# Nanobody design against a rhodanese domain-containing protein

The target is a rhodanese domain-containing protein from the alga Emiliania huxleyi, and the sequence may cover just one domain.

Target sequence: MVVASAPPPPLLPPHLEDLREELESGEAQLFDVREPGEAAMGMLRSADLVPLSALERGLQKAQIVERYPQVDPARLTYVHCAAGIRVHPATALLQQAGFERVVPLQEGYAALLQYGFEPKEEE

Starting nanobody: QVQLQESGGGLVQAGGSLRLSCVASGRTISDFGMVWFRQAPGKERKFVAAIEGGRTWYAESVKGRFTISRDNAKNTVHLQMNSLKPEDTAVYYCHSGLAFSPNNYWGKGTQVTVSS

Structure prediction before any mutation:
């Protein structure tokens, strides 16, 4: 089977259009707050894994930056999970950990894929 | 189509208790999670508590006082609110999302008023 190119991106709601543009420009960063077992089954290319369980155990901004040196706690941070539920406690914990601008996404991993956000490829 | 209906709000004195309910119709709540939010007059909605997959989470301001729980047989999520304070005064909303849908589901809200 030959897959020459991805289909055209679906029409994005304005907030996801903003997300795509802001990720592409580097103005924003994206955290996947699902657990490692979920992320092992697939992650978005542009996301960094920051599990809610780690945030609950007290993971702070300095530790996140140590693991992901490209992360900036002052940068606009979007969070997603599987179903738009866990993003809310995750947002609260990230703010307590020192992240200044945190925006929970209602769309989870599967929904973001359907809107054309690309998965991470592993060989 | 999923519909959410909150109930159980009312007027209560500080130190009292209330139990809120959120009844879902159209889908079984065991397949998705629920979040309680509250909105005080003139303020943005704020996270209160969430339940998903047997796990629960609470905003710091309500930890130890509020308990979220699920009754799958009645397709209902509850918020038990103890040791109520005047700052808990707000309209309380339940909210749910689905892993494979961009759709949001919000209830109409139920007013909680805590007098000093």
């Amino acid at each position: 089977m030959v897959v020459a190119s991805a289909p055209p991106p679906p029409l994005l709601p304005p907030h996801l259009e903003d997300l795509r543009e802001e990720l592409e420009s580097g103005e924003a960063q994206l955290f996947d707050v699902r657990e490692p077992g979920e992320a092992a089954m697939g992650m978005l290319r542009s996301a960094d894994l920051v599990p809610l369980s780690a945030l609950e155990r007290g993971l702070q901004k300095a530790q996140i930056v140590e693991r992901y040196p490209q992360v900036d706690p002052a940068r606009l941070t979007y969070v997603h999970c599987a179903a738009g539920i866990r993003v809310h406690p995750a947002t609260a914990l990230l703010q307590q950990a020192g992240f200044e601008r945190v925006v929970p996404l209602q769309e989870g991993y599967a929904a973001l894929l359907q809107y054309g956000f690309e998965p991470k490829e592993e060989e | 189509q999923v519909q959410l209906q909150e109930s159980g709000g009312g007027l209560v004195q500080a130190g009292g208790s209330l139990r809120l309910s959120c009844v879902a119709s159209g889908r079984t709540i065991s397949d998705f999670g629920m979040v309680w939010f509250r909105q005080a007059p003139g303020k943005e909605r704020k996270f209160v508590a969430a339940i998903e997959g047997g796990r629960t989470w609470y905003a710091e301001s309500v930890k130890g006082r509020f308990t979220i729980s699920r009754d799958n047989a009645k397709n209902t999520v509850h918020l038990q609110m103890n040791s109520l304070k005047p700052e808990d005064t707000a309209v309380y909303y339940c909210h749910s999302g689905l892993a494979f849908s961009p759709n949001n589901y919000w209830g109409k809200g139920t007013q909680v008023t805590v007098s000093s």

The site combines helical residues, including Glu56, Ile85, Arg86, His88 and Pro89, with loop residues such as Ala83 and Gln106. The nanobody meets it with its three binding loops (CDR1 to CDR3) and framework residues Phe37 and Phe47. Numbering is sequential along each chain, with no antibody scheme applied.

All structures and binding outcomes here are computed, not measured. Each trial makes swaps in the nanobody and is compared with the parent, the best design so far.

## Trial 1

Ile51Leu in CDR2 comes with Gly97Thr, Leu98Met and Asn104His in CDR3. Ile51 and Gly97 graze target Ile85, Leu98 has no steady contact, and Asn104 hydrogen-bonds to target Gln106. Computed binding goes down. Thr97 packs on Ile85, and His104 keeps touching Gln106 without the hydrogen bond. Crowding at 97 may contribute, but no swap is isolated.

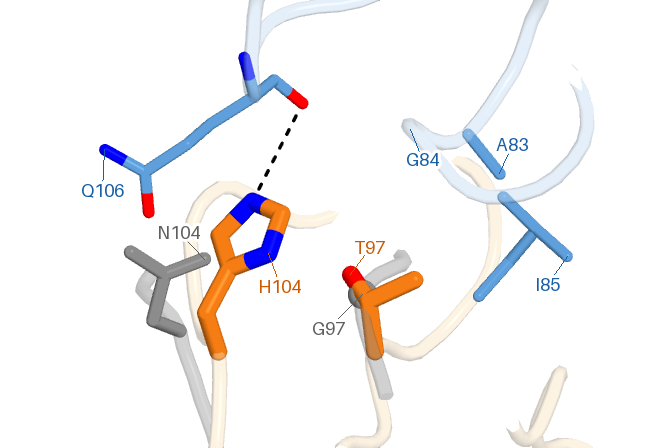
Gly97Thr and Asn104His near target Ala83, Ile85 and Gln106, with old side chains gray, new ones orange and target residues blue. Dashes in these pictures mark polar contacts in a single prediction; the discussion ignores those that don't recur across predictions.

## Trial 2

Phe100Gly, Ser101Tyr and Asn104Phe alter CDR3. Phe100 rests on target Ala110, Ser101 makes no lasting contact, and Asn104 bonds to Gln106. The set is predicted to be helpful and becomes the parent. Gly100 only brushes the target, Tyr101 finds no steady partner, and Phe104 packs on Gln106. The ring may compensate for the lost hydrogen bond, though credit cannot be divided.

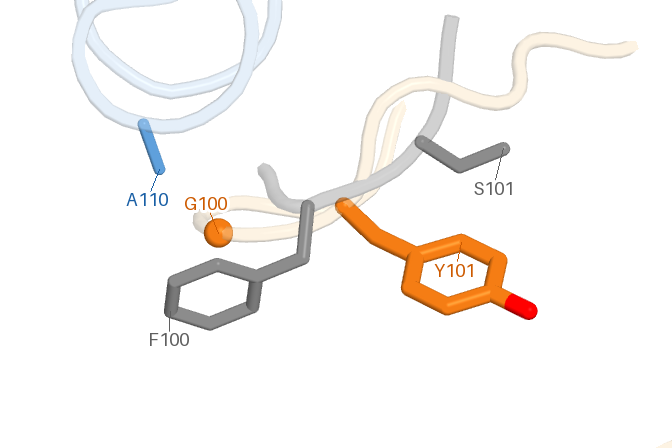
Phe100Gly and Ser101Tyr beside target Ala110.

## Trial 3

Ala50Val enlarges a CDR2 residue that lightly touches target Ile85. Computed binding goes down sharply. Val50 presses on target Pro89, and binder Trp57 gains packing on Glu56. The branched side chain probably disturbs a close fit despite the added contact.

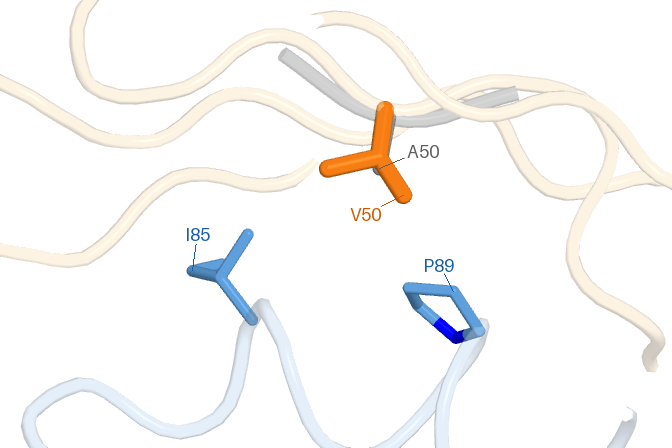
Ala50Val with target Ile85 and Pro89.

## Trial 4

Gly33Leu adds a side chain where CDR1 skims target Ile85. The swap is predicted to be very harmful, and no reliable pose emerges. There may be no room for leucine, or the loop may need glycine's backbone freedom.

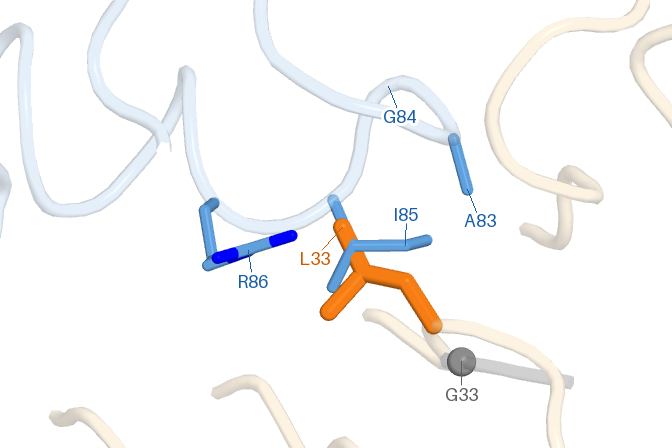
Gly33Leu overlaid on the parent's pose, near target Ala83, Ile85 and Arg86.

## Trial 5

This trial combines Met34Pro, Arg55Lys, Gly97Glu and Phe104Ile. Met34 and Gly97 graze target Ile85, Arg55 in CDR2 forms a salt bridge with target Glu56, and Phe104 lies on Gln106. Computed binding goes far down, leaving the pose uncertain. Proline could distort CDR1 and glutamate could crowd position 97, but the causes are inseparable.

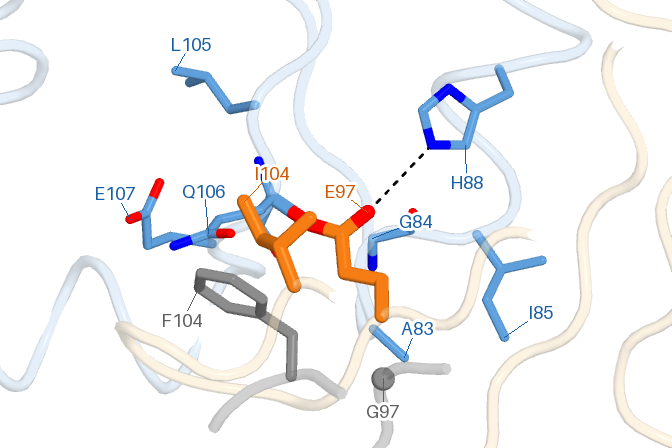
Gly97Glu and Phe104Ile near target Ala83, Ile85, Gln106 and Glu107.

## Trial 6

Arg55Tyr, Ser96Gly and Leu98Val replace the partner of target Glu56, a serine without steady contact and a leucine brushing target Ala83. Together they are predicted to be very harmful. The nanobody cannot be placed with confidence. Tyrosine cannot form the salt bridge, which is one possible cause.

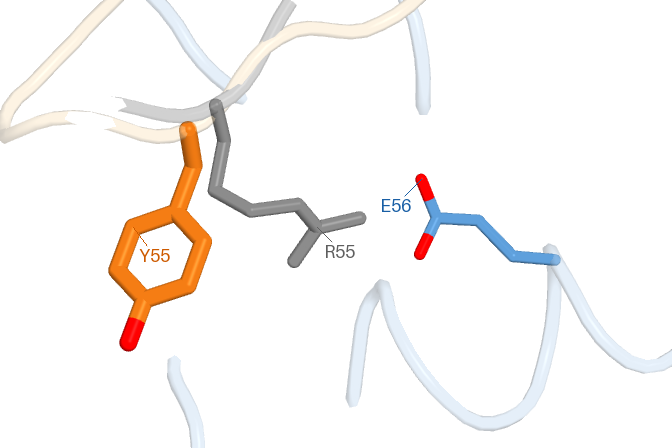
Arg55Tyr beside target Glu56.

## Trial 7

Glu52Asp shortens the CDR2 residue that packs on target Ile85 and forms a salt bridge with Arg86. Computed binding goes down steeply. Asp52 hardly reaches either residue, suggesting that the charge is useful only on a long enough side chain.

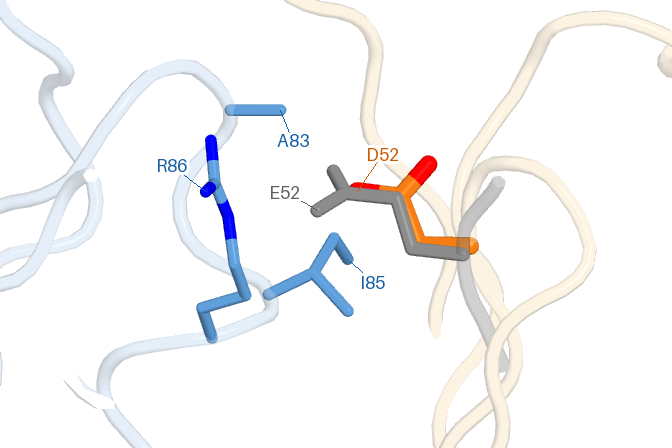
Glu52Asp with target Ile85 and Arg86.

## Trial 8

Glu52Trp puts a large aromatic at the same contact with Ile85 and Arg86. This is predicted to be harmful, though less so than aspartate. Trp52 packs on both residues without a salt bridge, and binder Trp57 adds packing on target Glu56. Reach seems to preserve part of the interaction, while glutamate supplies both reach and charge.

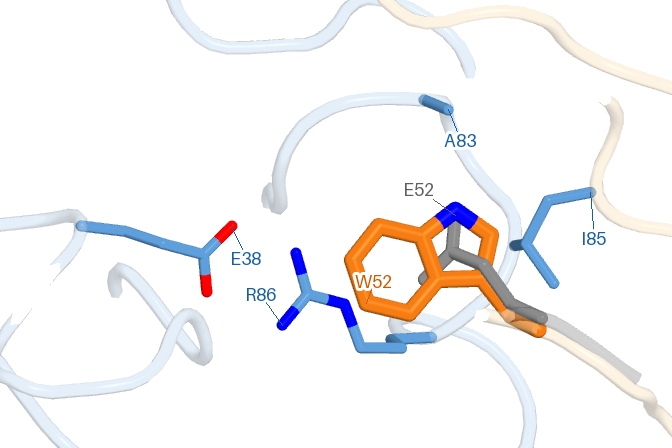
Glu52Trp with target Glu38, Ile85 and Arg86.

## Trial 9

Ile51Trp enlarges a CDR2 residue in marginal contact with target Ile85. The swap is predicted to be harmless but brings no gain, so the parent stays. Trp51 is equally marginal, probably because this side chain points away from the target.

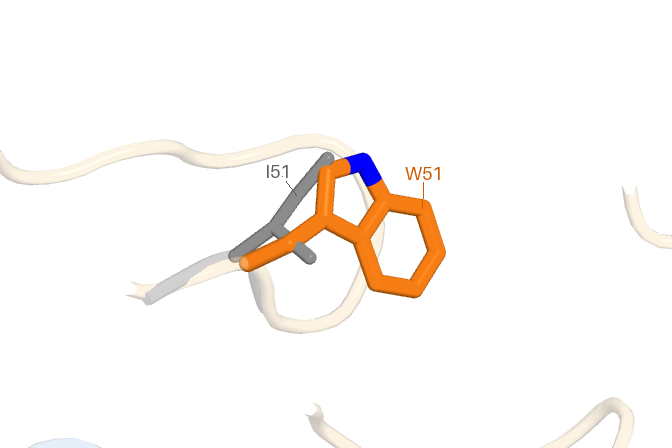
Ile51Trp, with no target residue close enough to draw.

## Trial 10

Gly33Ser, Arg55Leu, Trp57Tyr and Ala99Ser span all three loops. Gly33 skims target Ile85, Arg55 pairs with Glu56, and Ala99 rests on Ala82. Trp57 packs on Leu52, Arg86 and Pro89 and hydrogen-bonds to Glu56.

Computed binding goes down by a wide margin, and the pose changes. Both new serines hydrogen-bond to target His88, Leu55 meets Ala83, and Tyr57 lies on Leu52, Ile85 and Arg86. Losing the links to Glu56 may have released the original orientation.

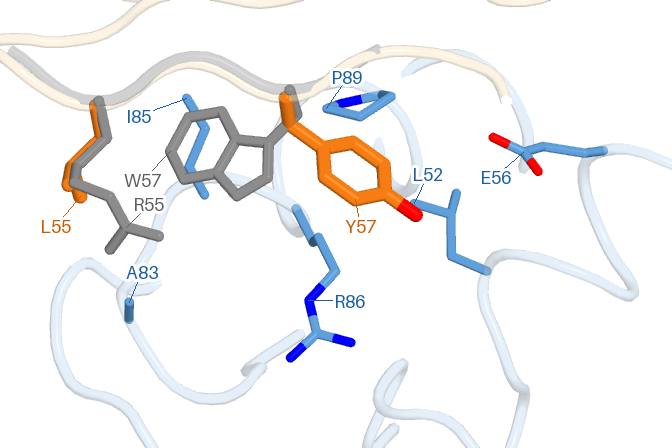
Trp57Tyr and Arg55Leu, with the parent overlaid on the variant's pose, near target Leu52, Glu56, Ala83 and Arg86.

## Trial 11

Leu98Gln, Ala99Phe and Pro102Gly change CDR3. Leu98 brushes target Ala83, Ala99 packs on Ala82, and Pro102 grazes Ala111 and Gln114. The combination is predicted to be very harmful. Yet Gln98 makes a backbone hydrogen bond with Ala83, Phe99 packs there too, and binder Tyr101 reaches Gln114. These contacts do not explain the loss, which might reflect a strained or looser loop.

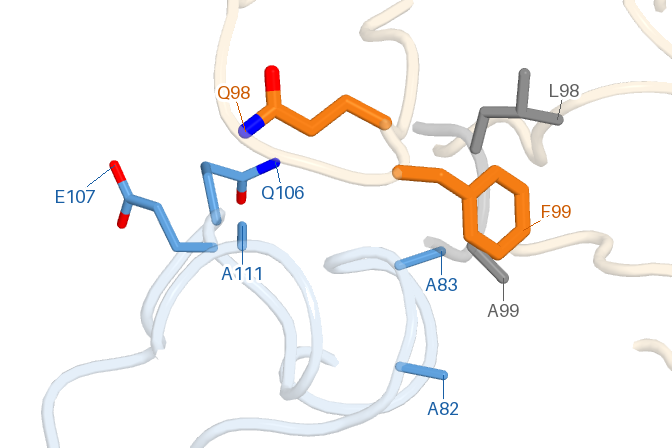
Leu98Gln and Ala99Phe near target Ala82, Ala83 and Gln106.

## Trial 12

Gly100Asn adds a polar side chain where CDR3 lightly touches target Ala82 and Ala110. Computed binding holds about level, and the parent is kept. Asn100 makes the same faint contacts, so glycine appears unnecessary here.

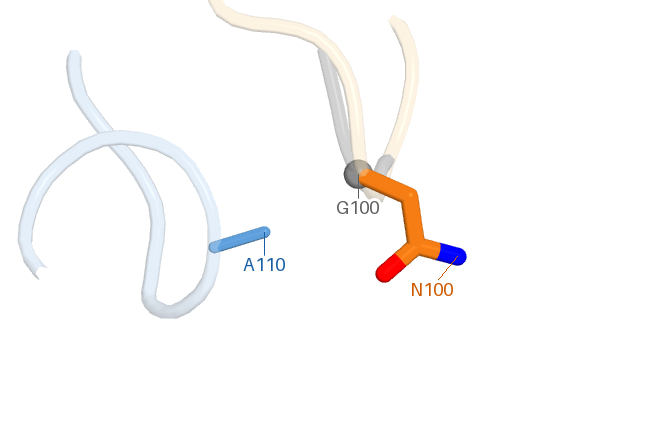
Gly100Asn beside target Ala110.

## Trial 13

Gly97Val places a branched side chain where CDR3 skims target Ala83 and Ile85. Down goes computed binding, by a large amount, and no dependable pose remains. The threonine and glutamate variants also lost ground, alongside other swaps, so this position probably needs glycine's small size or flexibility.

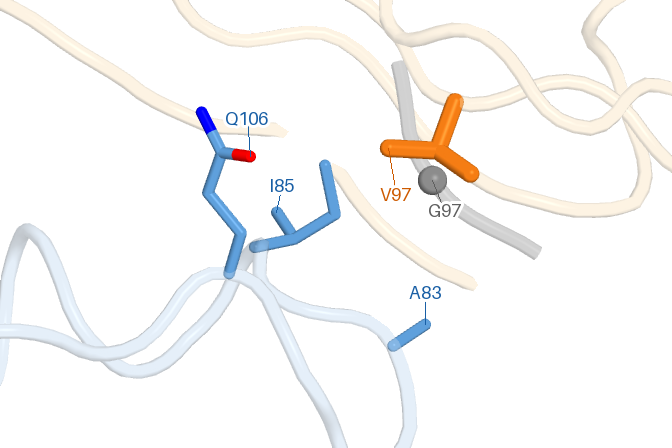
Gly97Val among target Ala83, Ile85 and Gln106.

## Trial 14

Gly33Asp, Arg55Pro and Ala99Ser alter residues that respectively graze target Ile85, pair with Glu56 and rest on Ala82. The trio is predicted to be very harmful, with no convincing placement. A side chain at 33 and the missing positive charge at 55 are both plausible causes.

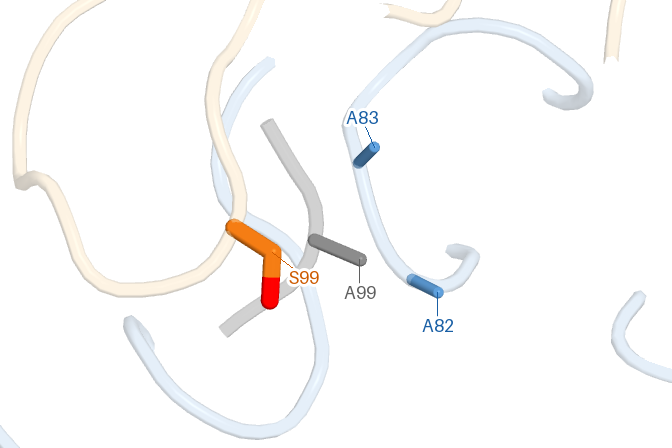
Ala99Ser overlaid on the parent's pose, near target Ala82 and Ala83.

## Trial 15

Arg55Trp changes only the salt-bridge partner of target Glu56. Computed binding goes down heavily, and the pose is unresolved. Position 55 therefore matters by itself, probably through arginine's charge and reach, although tryptophan's bulk could also interfere. Lysine was tried only with other swaps, so whether charge alone suffices is unknown.

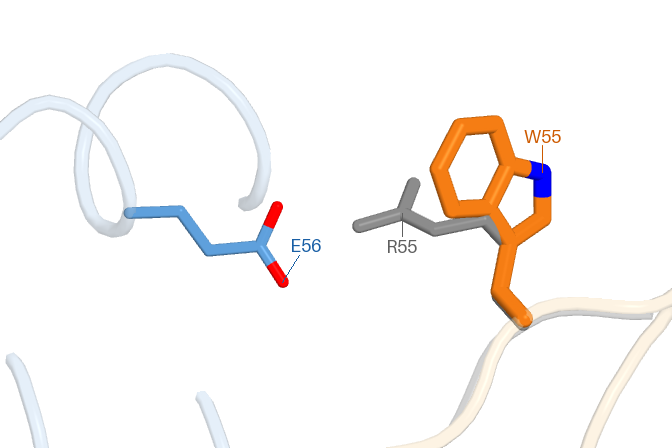
Arg55Trp beside target Glu56.

## Trial 16

Leu98Glu makes a CDR3 residue that brushes target Ala83 acidic. Computed binding goes up, and this variant becomes the parent. Glu98 touches Ala83 just as lightly, so contacts do not explain the gain. An exposed position might simply suit a charged side chain better.

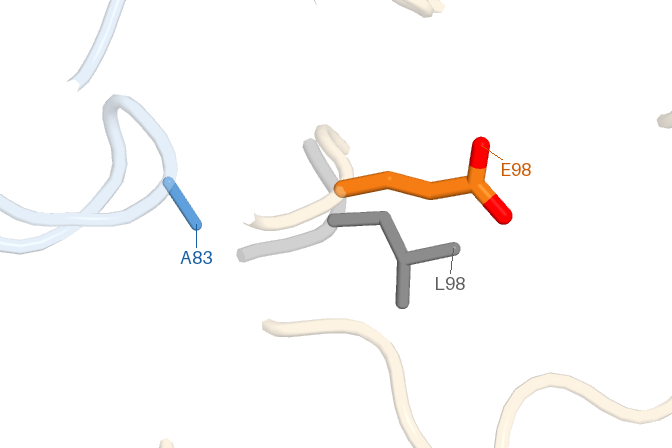
Leu98Glu beside target Ala83.

## Trial 17

Thr28Ala and Met34Val in CDR1 accompany Tyr101Met and Pro102Ile in CDR3. Thr28 has no steady contact, Met34 grazes target Ile85, Tyr101 brushes Ala111 and Gln114, and Pro102 packs on Tyr115.

The swaps are predicted to be helpful and are carried forward. Ile102 packs across Ala111, Gln114 and Tyr115, binder Glu98 gains a backbone hydrogen bond with Ala83, and the other new residues contribute little contact. Broader coverage of this helix is a plausible reason, though no swap is isolated.

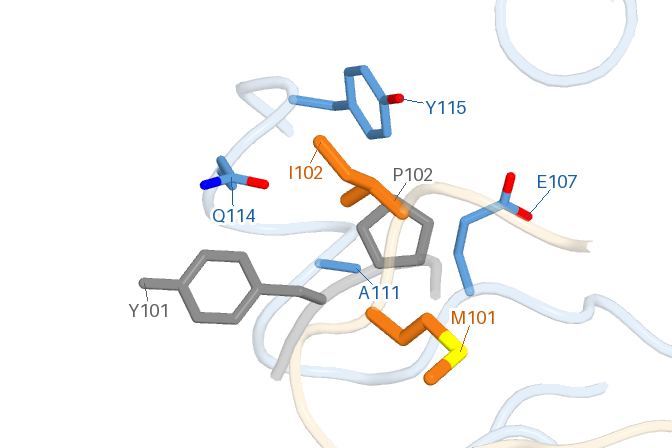
Pro102Ile and Tyr101Met near target Ala111, Gln114 and Tyr115.

## Trial 18

Gly33Leu, Ser96Leu and Phe104Leu introduce three leucines. Gly33 and Ser96 skim target Ile85, while Phe104 packs on Gln106 and Glu107. Computed binding goes far down, without a trustworthy pose. Gly33Leu did this alone in an earlier parent, so little can be concluded about the other two.

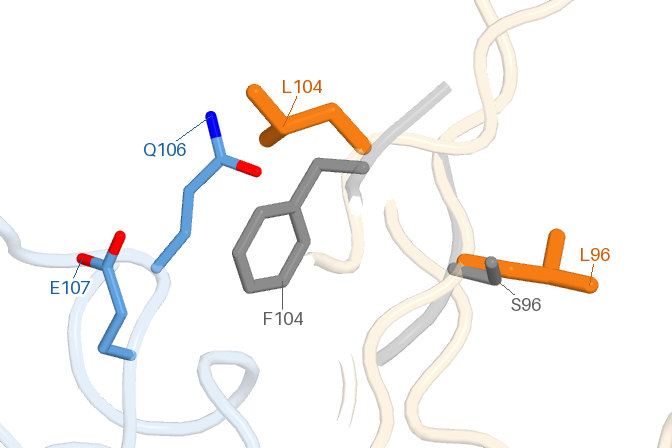
Phe104Leu and Ser96Leu overlaid on the parent's pose, near target Gln106 and Glu107.

## The resulting design

The best design comes from trial 17, with a confidently modelled interface and predicted binding far above the start. It carries Thr28Ala, Met34Val, Leu98Glu, Phe100Gly, Ser101Met, Pro102Ile and Asn104Phe.

Final sequence: QVQLQESGGGLVQAGGSLRLSCVASGRAISDFGVVWFRQAPGKERKFVAAIEGGRTWYAESVKGRFTISRDNAKNTVHLQMNSLKPEDTAVYYCHSGEAGMINFYWGKGTQVTVSS

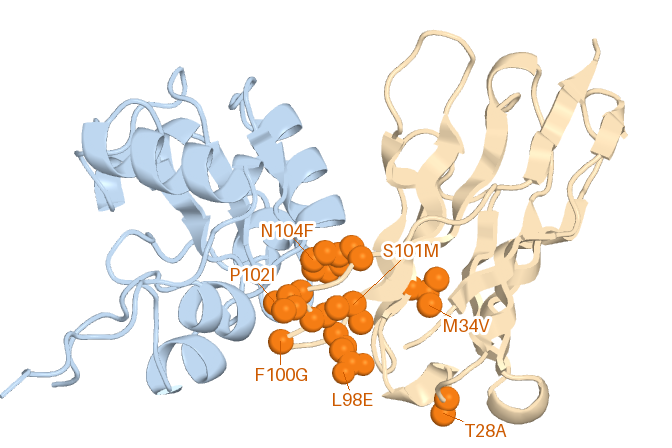
The whole final complex, with the target pale blue, the binder pale orange and side chains that differ from the start as orange spheres.

## What this target wants

The predictions favor hydrophobic cover over target Ile85, His88 and Pro89, supplied by binder Val35, Phe37 and Phe47, which were never varied. Binder Trp57 extends that cover to Leu52 and Arg86 and hydrogen-bonds to Glu56. Target Arg86 is best met by the long, acidic Glu52. Binder Arg55 is also worth keeping: every variant replacing it fares far worse, although its salt bridge to Glu56 is not among the final model's main contacts.

In CDR3, the predictions favor glutamate at 98, whose backbone bonds to target Ala83. The favored combinations also place aliphatic Ile102 against Ala111, Gln114 and Tyr115, and aromatic Phe104 against Gln106 and Glu107. Positions 51 and 100 tolerate the single swaps tried.

The predictions argue against shortening or neutralizing Glu52, and against adding bulk at Gly33, Ala50 or Gly97, where the nanobody passes close to target Ile85.